# Mutating a minibinder against an MmcQ/YjbR family protein

The target was an MmcQ/YjbR family DNA-binding protein from an Oscillospiraceae bacterium: MDRYLLEDFISRHYGAEPEHLWMRYPSFAVFRHAENRKWFAVVMTVKAACLGIKSDAPIDIVNLKCGRERYPDLIENVGIYPAYHMSKGQWISVMLDGTVSPKKLKVLLELSHKLTQNKQR

The starting design was a 91-residue minibinder: DFRRRRRRRRRRRRRRRRFRRLARILRRAIRRLYNRAQRRFGRRRNNRAIRQFQAFLADFEALMEDAEDEDDYLDLYFQLQQFVEYFFPPD

Predicted starting complex, target first:
Amino acid sequence: MDRYLLEDFISRHYGAEPEHLWMRYPSFAVFRHAENRKWFAVVMTVKAACLGIKSDAPIDIVNLKCGRERYPDLIENVGIYPAYHMSKGQWISVMLDGTVSPKKLKVLLELSHKLTQNKQR
Amino acid sequence: DFRRRRRRRRRRRRRRRRFRRLARILRRAIRRLYNRAQRRFGRRRNNRAIRQFQAFLADFEALMEDAEDEDDYLDLYFQLQQFVEYFFPPD
Repeated sequence: MDRYLLEDFISRHYGAEPEHLWMRYPSFAVFRHAENRKWFAVVMTVKAACLGIKSDAPIDIVNLKCGRERYPDLIENVGIYPAYHMSKGQWISVMLDGTVSPKKLKVLLELSHKLTQNKQR
Repeated sequence: DFRRRRRRRRRRRRRRRRFRRLARILRRAIRRLYNRAQRRFGRRRNNRAIRQFQAFLADFEALMEDAEDEDDYLDLYFQLQQFVEYFFPPD
């Protein structure tokens, strides 16, 4: 799944529109819950080196919250890394180059959305 | 029965201490960031960057006020770091 399909899915499924917080990086997009304004997805283009890959090539990623329980197993998957500049041990960076299947990415997106909602009983 | 209640109080106190420490760290980081932004963009006539910064901070401060636990503050701390990484021009 590429970033354009992902952003379209987020808009249609969650009703969240991208917010562009950085003038210097107009394509970076934050997706927030309407009710509490918490971030649940951050789409970026970063150098692969930011994820620990030996390359300066630009890659598209999405940062998602996965929580401490799922984190250790998730970062063992190809295309899933400790999040760039996000709370390590709770956030992951997922490559948007097709390495991670659309089905798996949608599961991870739903997890992030739930973990960032207001706490419920 | 009394041992169970003492354990609950100890756990709540430890969480409160971590929460307060993280809140202090976060407030200090915001102060440093605000001072940096004022030095970089402050009273200049072209303030589009400072308005974008102020919009970010308004949302951020609302999130801080609503923060309920340590994880909320940790998420905010790293959101701040991520914002800063890409907001300021290289020196």

The site included the target's aromatic Trp22, Tyr25, Phe28 and Trp39, its Tyr84 to Ser87 loop, and basic residues such as Arg32, Arg37, Lys38, Lys65 and Lys119. The binder met it mainly through helices 2 and 3. All structures and effects on binding here were computed, not measured. Each variant was compared with the baseline, the best design up to that point.

## The C-terminal loop and helix 3

For the binder carrying P89E, predicted association was disfavored relative to the starting design. Binder Pro89 had only grazed target Arg24, and glutamate found no stable partner. Elsewhere, hydrogen bonds to target Gln90 and Trp39 disappeared, as did packing on His85. Proline may have helped by restraining the loop.

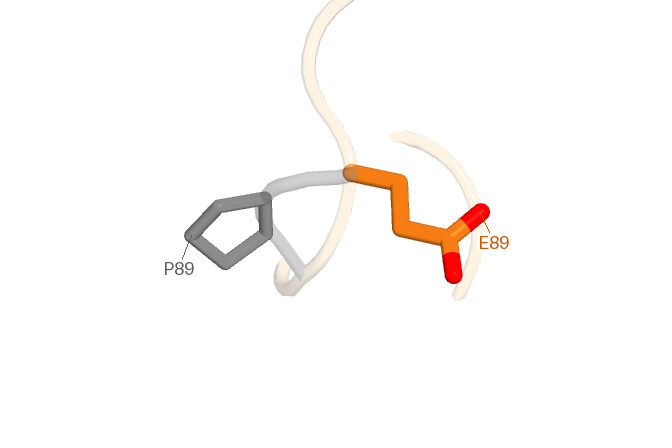
P89E, with the old binder laid onto the new pose and no target residue near enough to draw; close-ups show old side chains in gray, new ones in orange and target residues in blue. Here and below, any dashes link polar atoms that lie close in one sampled model; some don't hold up in repeat predictions, and the text doesn't count them.

Modeling suggested that, upon F53L, Q79E and Q81E, the binder gained affinity. Binder Glu79 kept glutamine's contacts with target Trp39 and added a hydrogen bond to its backbone. Position 81, previously unengaged, now bonded to the backbone of target Ser87, while position 53 had no lasting contact either way. Extra negative charge plausibly suited this basic site, though no mutation could be credited alone. This variant became the baseline.

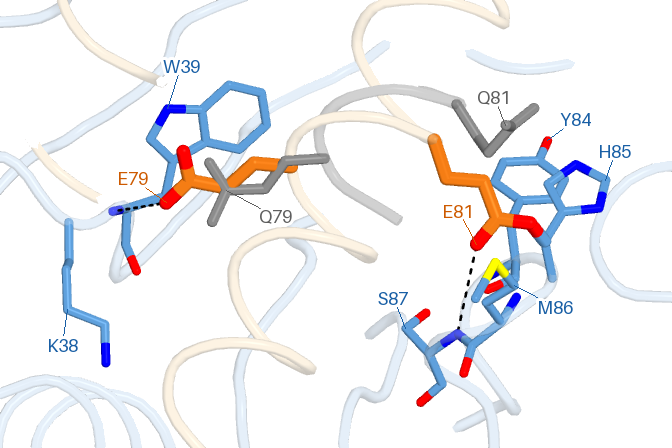
Q79E and Q81E with target Lys38, Trp39 and Tyr84 to Ser87.

The predicted outcome of D75N, F78W and E79I was a large loss of binding, with a different pose. Binder Asp75 had formed salt bridges with target Lys38 and Lys65 and a hydrogen bond to Trp91; asparagine merely packed on Trp39. Binder Ile79 could not keep glutamate's hydrogen bonds to target Trp39, and the bulkier Trp78 lay against target Met44, Ile61, Asn63 and Tyr84. Lost charge, added bulk or both may have moved the helix.

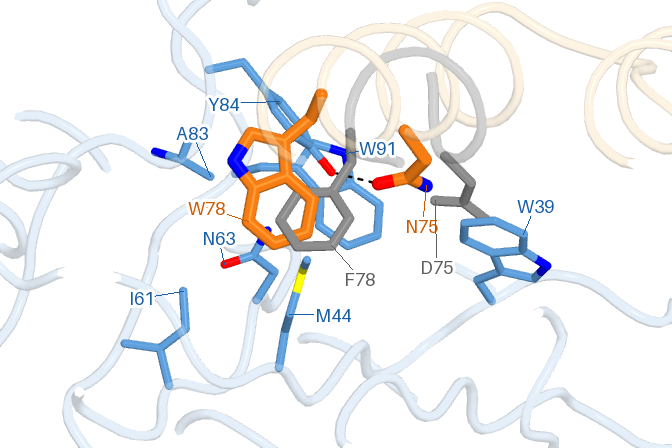
F78W and D75N near target Trp39, Met44, Asn63 and Tyr84, with the old binder laid onto the new pose.

## Helix 2 and the far end of helix 3

Mutant Q52H preserved predicted binding, and the baseline stood. In helix 2, histidine still packed on target Leu21 and Met23 but gave up glutamine's contact with Trp22 and its hydrogen bond to the Leu21 backbone. That bond therefore seemed dispensable.

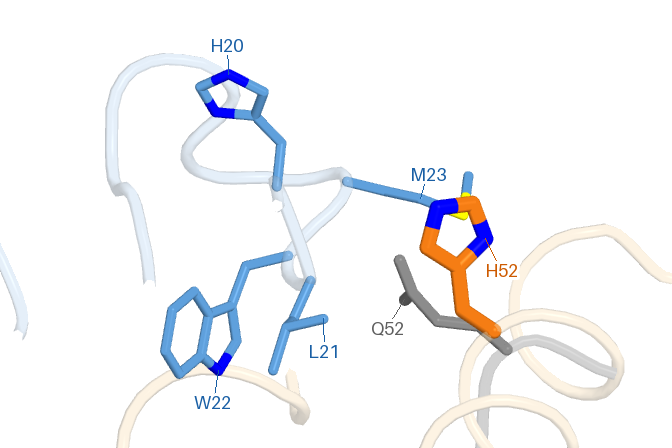
Q52H beside target His20, Leu21, Trp22 and Met23.

With Q82Y, Y86I and F88Y, predicted association was strongly disfavored. No reliable pose emerged, so the new contacts were unknown. In the baseline, binder Gln82 had touched target Trp39 and Asn63, Tyr86 had packed on target Trp22, Tyr25, Phe28 and Met44, and Phe88 had made a backbone hydrogen bond to target Arg24. Losing the ring at 86 was one possible cause.

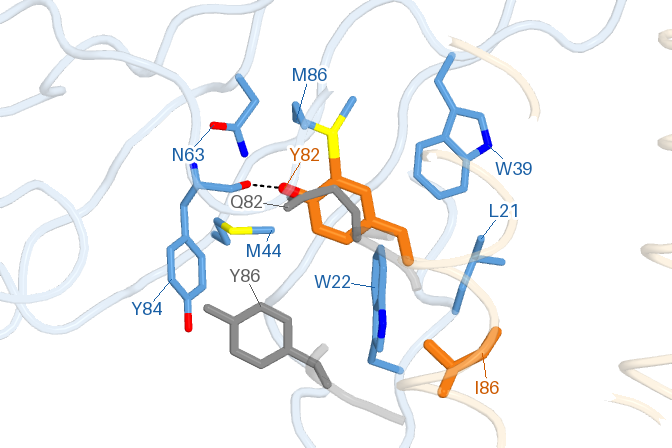
Q82Y and Y86I with target Trp22, Trp39, Met44, Asn63 and Tyr84.

Upon E85A, the modeled binder retained its affinity, leaving the baseline unchanged. Binder Glu85 had hydrogen-bonded to target His85, whereas alanine simply rested against it. The polar contact apparently added little.

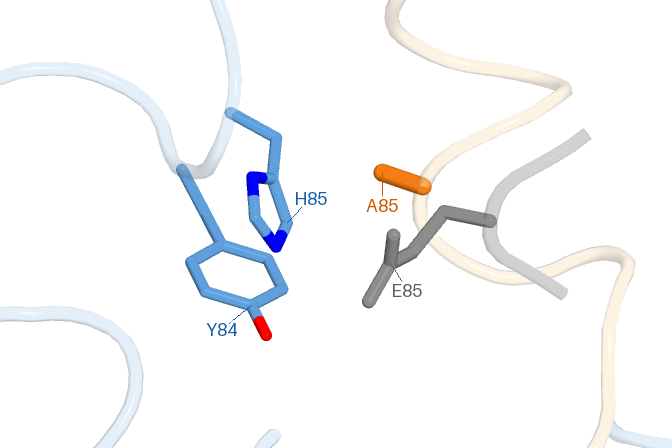
E85A next to target Tyr84 and His85.

The computed outcome of D75E, Q82R and E85D was a severe loss of binding, without a trustworthy pose. Both acid swaps kept their charge but changed their reach, at 75 toward target Lys38 and Lys65 and at 85 toward target His85. Arginine put a long cation where binder Gln82 had packed on target Trp39. Their effects could not be separated.

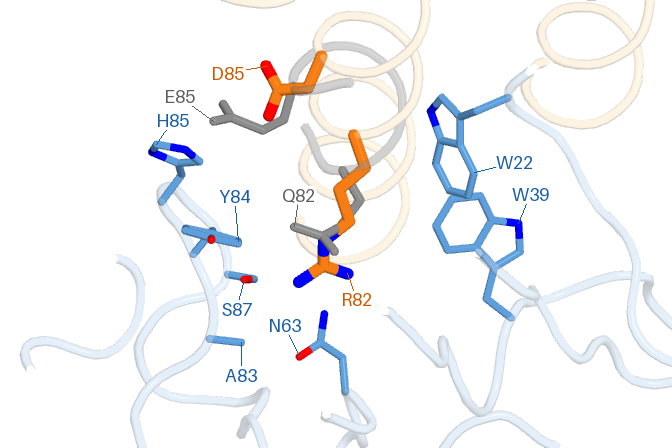
Q82R and E85D laid onto the earlier design's pose, near target Trp22, Trp39, Asn63 and His85.

Mutant F87W diminished predicted binding. Binder Phe87 had barely reached target Trp22 and Arg24, while tryptophan packed on Trp22. The contacts did not explain the decline.

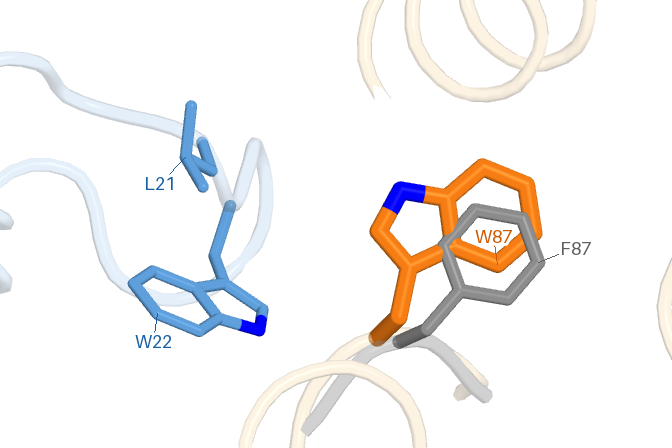
F87W beside target Leu21 and Trp22.

## Helix 3 along the lysines and aromatics

For the binder carrying D72R, association was predicted to be far less favorable, and no dependable pose was found. Binder Asp72, early in helix 3, had bridged target Lys38 and Lys119. Reversing its charge probably turned two attractions into repulsion.

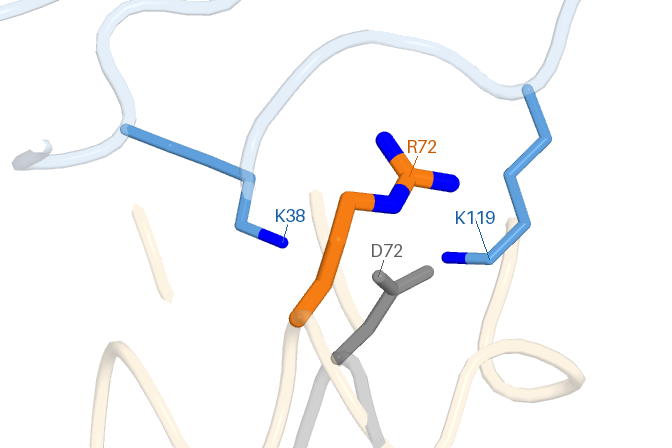
D72R laid onto the earlier design's pose, with target Lys38 and Lys119.

Modeling indicated that, upon Q82F, the binder gained affinity. Glutamine had packed on target Trp39 and hydrogen-bonded to Asn63. Phenylalanine gave up that bond but reached target Trp22, Phe28, Trp39, Val42, Met44 and His85, so it likely filled a hydrophobic pocket that the amide had left underused. Binder Tyr86 also gained packing on target Tyr84, while binder Asp71 traded target Lys65 for Arg68 and Asp75 let go of target Lys38. Q82F joined the baseline.

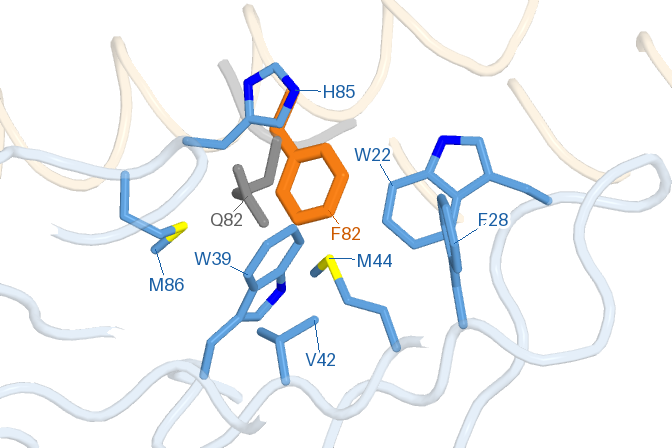
Q82F among target Trp22, Phe28, Trp39, Val42, Met44 and His85.

## Helix 2 and the middle of helix 3

On this baseline, the predicted outcome of Q52H was no real change in binding, and it was not kept. Binder Gln52 had packed on target Leu21 and Met23 and bonded to the Met23 backbone. Histidine kept only the Met23 packing, which apparently sufficed.

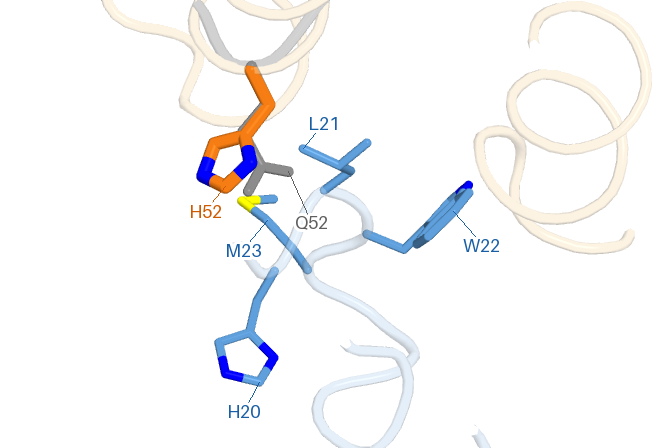
Q52H with target His20 to Met23.

Mutant F78D weakened modeled binding. Binder Phe78 had lain against target Met86 and Ser87. Aspartate stayed there and added hydrogen bonds to Ser87, although binder Glu81 lost its bond to target His85. The new bonds probably could not repay the loss of a nonpolar ring and the cost of partly burying a charge.

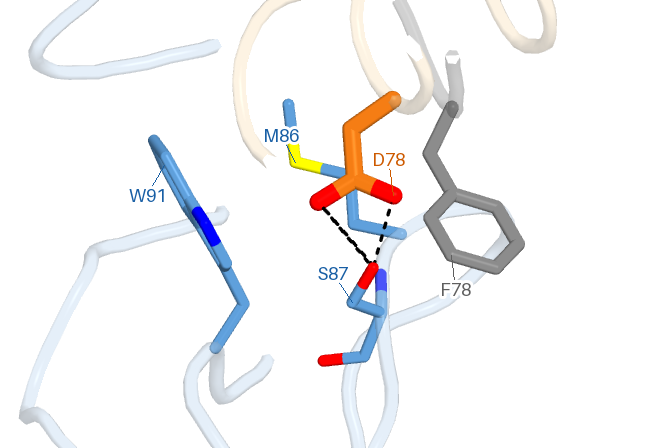
F78D near target Met86, Ser87 and Trp91.

With R48E, Q52H and D71E, predicted association was on par with the baseline, which stayed. Binder residue 48 packed on target Met23 with either charge, and His52 packed on target Leu21 and Met23 without a hydrogen bond. Binder Glu71 paired with target Lys65 in place of Arg68, perhaps an even trade.

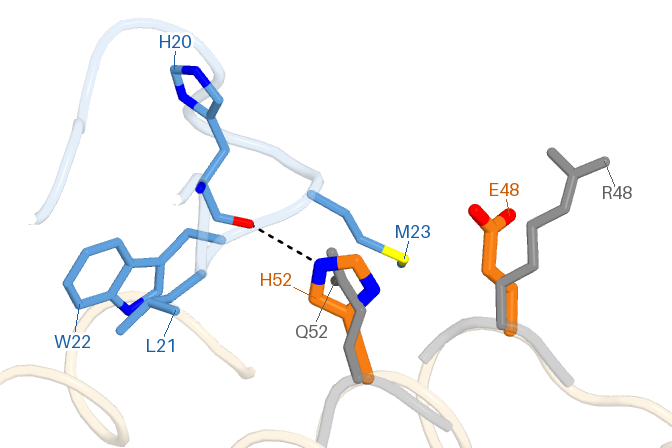
Q52H and R48E by target Leu21, Trp22 and Met23.

Upon D59Y, the binder was predicted to lose much of its affinity. In helix 2, Asp59 had formed salt bridges with target Arg32 and Arg37, despite the nearby target Glu19. Tyrosine only packed on Arg37, suggesting that this arginine pair needed a counter-charge more than a ring.

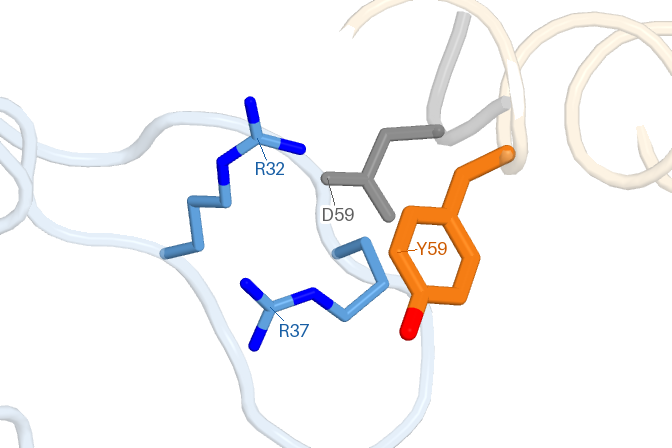
D59Y facing target Arg32 and Arg37.

The expected outcome of L63R was essentially unchanged binding, so the baseline kept leucine. Arginine packed on target Arg37 and Lys38 as leucine had, despite approaching the like charge of target Arg32. Its aliphatic stem may have stood in for leucine.

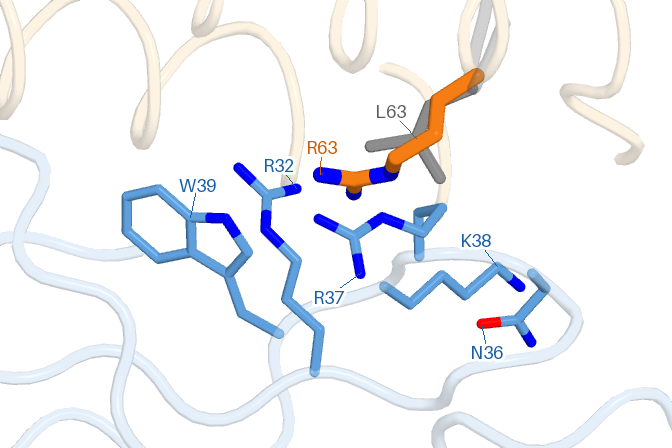
L63R with target Arg32, Arg37 and Lys38.

## Around target residues Tyr84 to Ser87

Mutant A49S, F78I and E81Q showed diminished binding in the prediction. Binder residue 49 only brushed target Met23 in either form. Binder Ile78 kept target Met86 but exchanged Ser87 for Lys88 and Trp91, and Gln81 lacked glutamate's hydrogen bond to target His85. Either helix 3 mutation could have contributed.

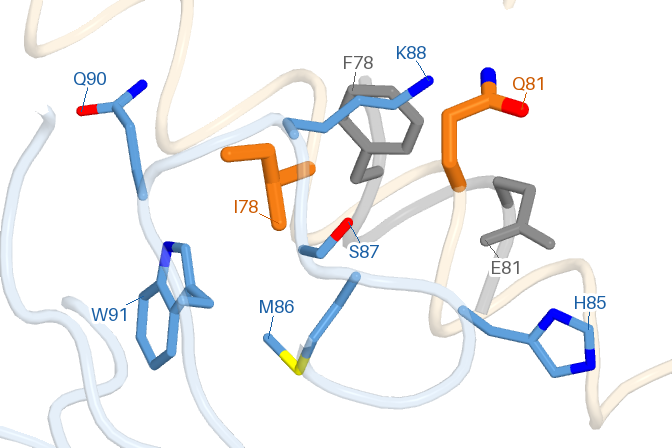
F78I and E81Q along target His85 to Lys88 and Trp91.

For the binder carrying Y86S, computed association was disfavored. Tyrosine had packed on target Trp22, Tyr25, Phe28, Tyr84 and His85, with hydrogen bonds to Tyr84 and Arg24. Serine touched only Trp22 and Tyr25, and binder Phe82 lost target Val42. A small side chain seemed unable to span this aromatic surface.

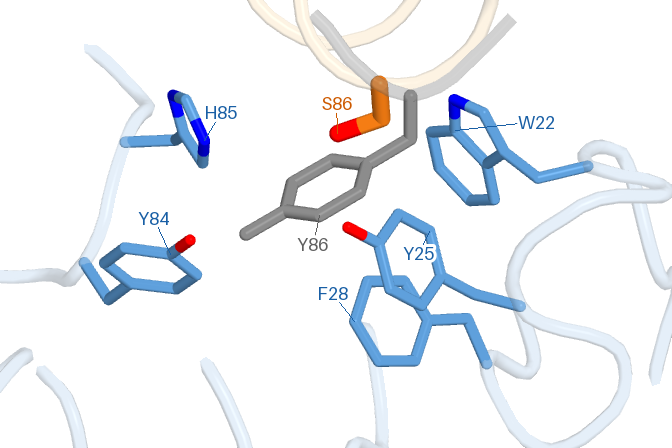
Y86S amid target Trp22, Tyr25, Phe28, Tyr84 and His85.

Modeling suggested that, upon E68Q, D69E and F82Y, the binder lost affinity. In the loop before helix 3, Gln68 dropped marginal contacts with target Lys119 and Gln120, while Glu69 kept the Lys119 salt bridge. Binder Tyr82 bonded to the target Tyr84 backbone but lost Trp22, Phe28, Val42 and His85. Its hydroxyl may have drawn the ring away from the pocket, though this mutation was not tested alone.

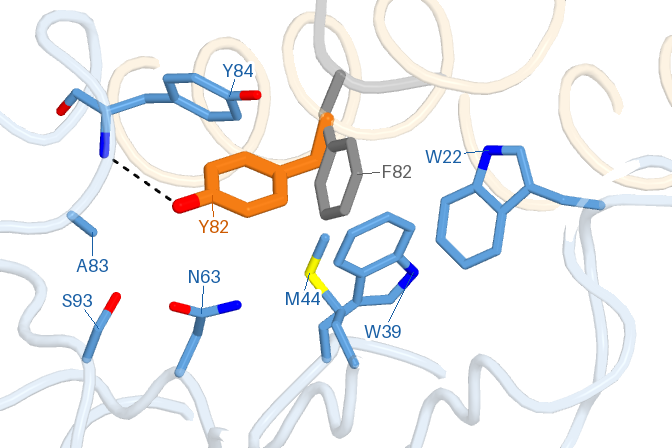
F82Y with target Trp22, Trp39, Met44, Asn63 and Tyr84.

On this baseline, the predicted outcome of E85A was no appreciable change in binding, and it was not adopted. Glutamate had packed on target His85 and alanine hardly reached it, suggesting a minor contact.

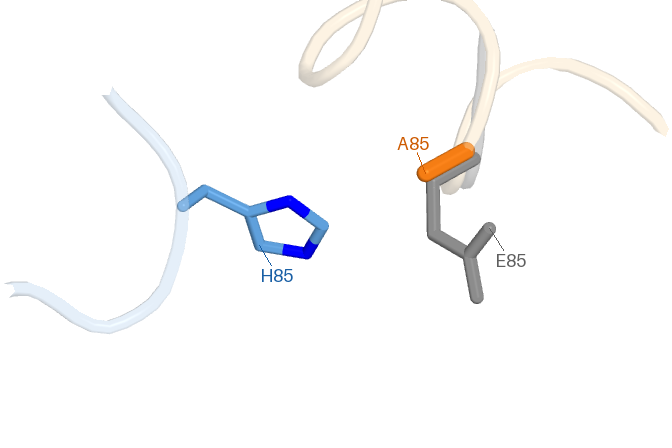
E85A beside target His85.

## What the target wants

The best design carried F53L, Q79E, Q81E and Q82F, and was predicted to bind better than the start, with a confidently modeled interface: DFRRRRRRRRRRRRRRRRFRRLARILRRAIRRLYNRAQRRFGRRRNNRAIRQLQAFLADFEALMEDAEDEDDYLDLYFELEFFVEYFFPPD

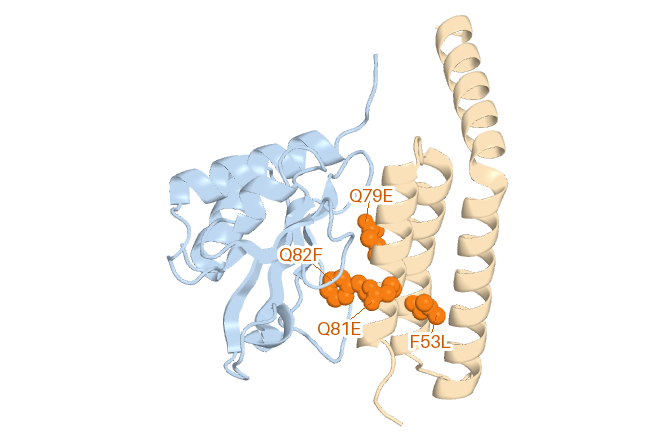
The final complex, with the target in pale blue, the binder in pale orange and side chains that differ from the start as orange spheres.

The predictions favored an aromatic core on binder helix 3: phenylalanine at 82 in the pocket around target Trp22, Phe28, Trp39, Val42 and Met44, tyrosine at 86 across the adjoining rings, and phenylalanine at 78 on target Met86. Around that core they favored acids, most clearly binder Asp59 against target Arg32 and Arg37, and Asp72 against target Lys38 and Lys119. Support for binder Asp75, Glu79 and Glu81 came only from combined mutations.

Binder positions 52, 63 and 85 tolerated the substitutions tried, as did 48 and 71 in combination. The predictions argued against neutralizing Asp59, reversing the charge of Asp72, replacing the rings at 78 or 86 with small polar side chains, enlarging Phe87, or putting glutamate in place of Pro89.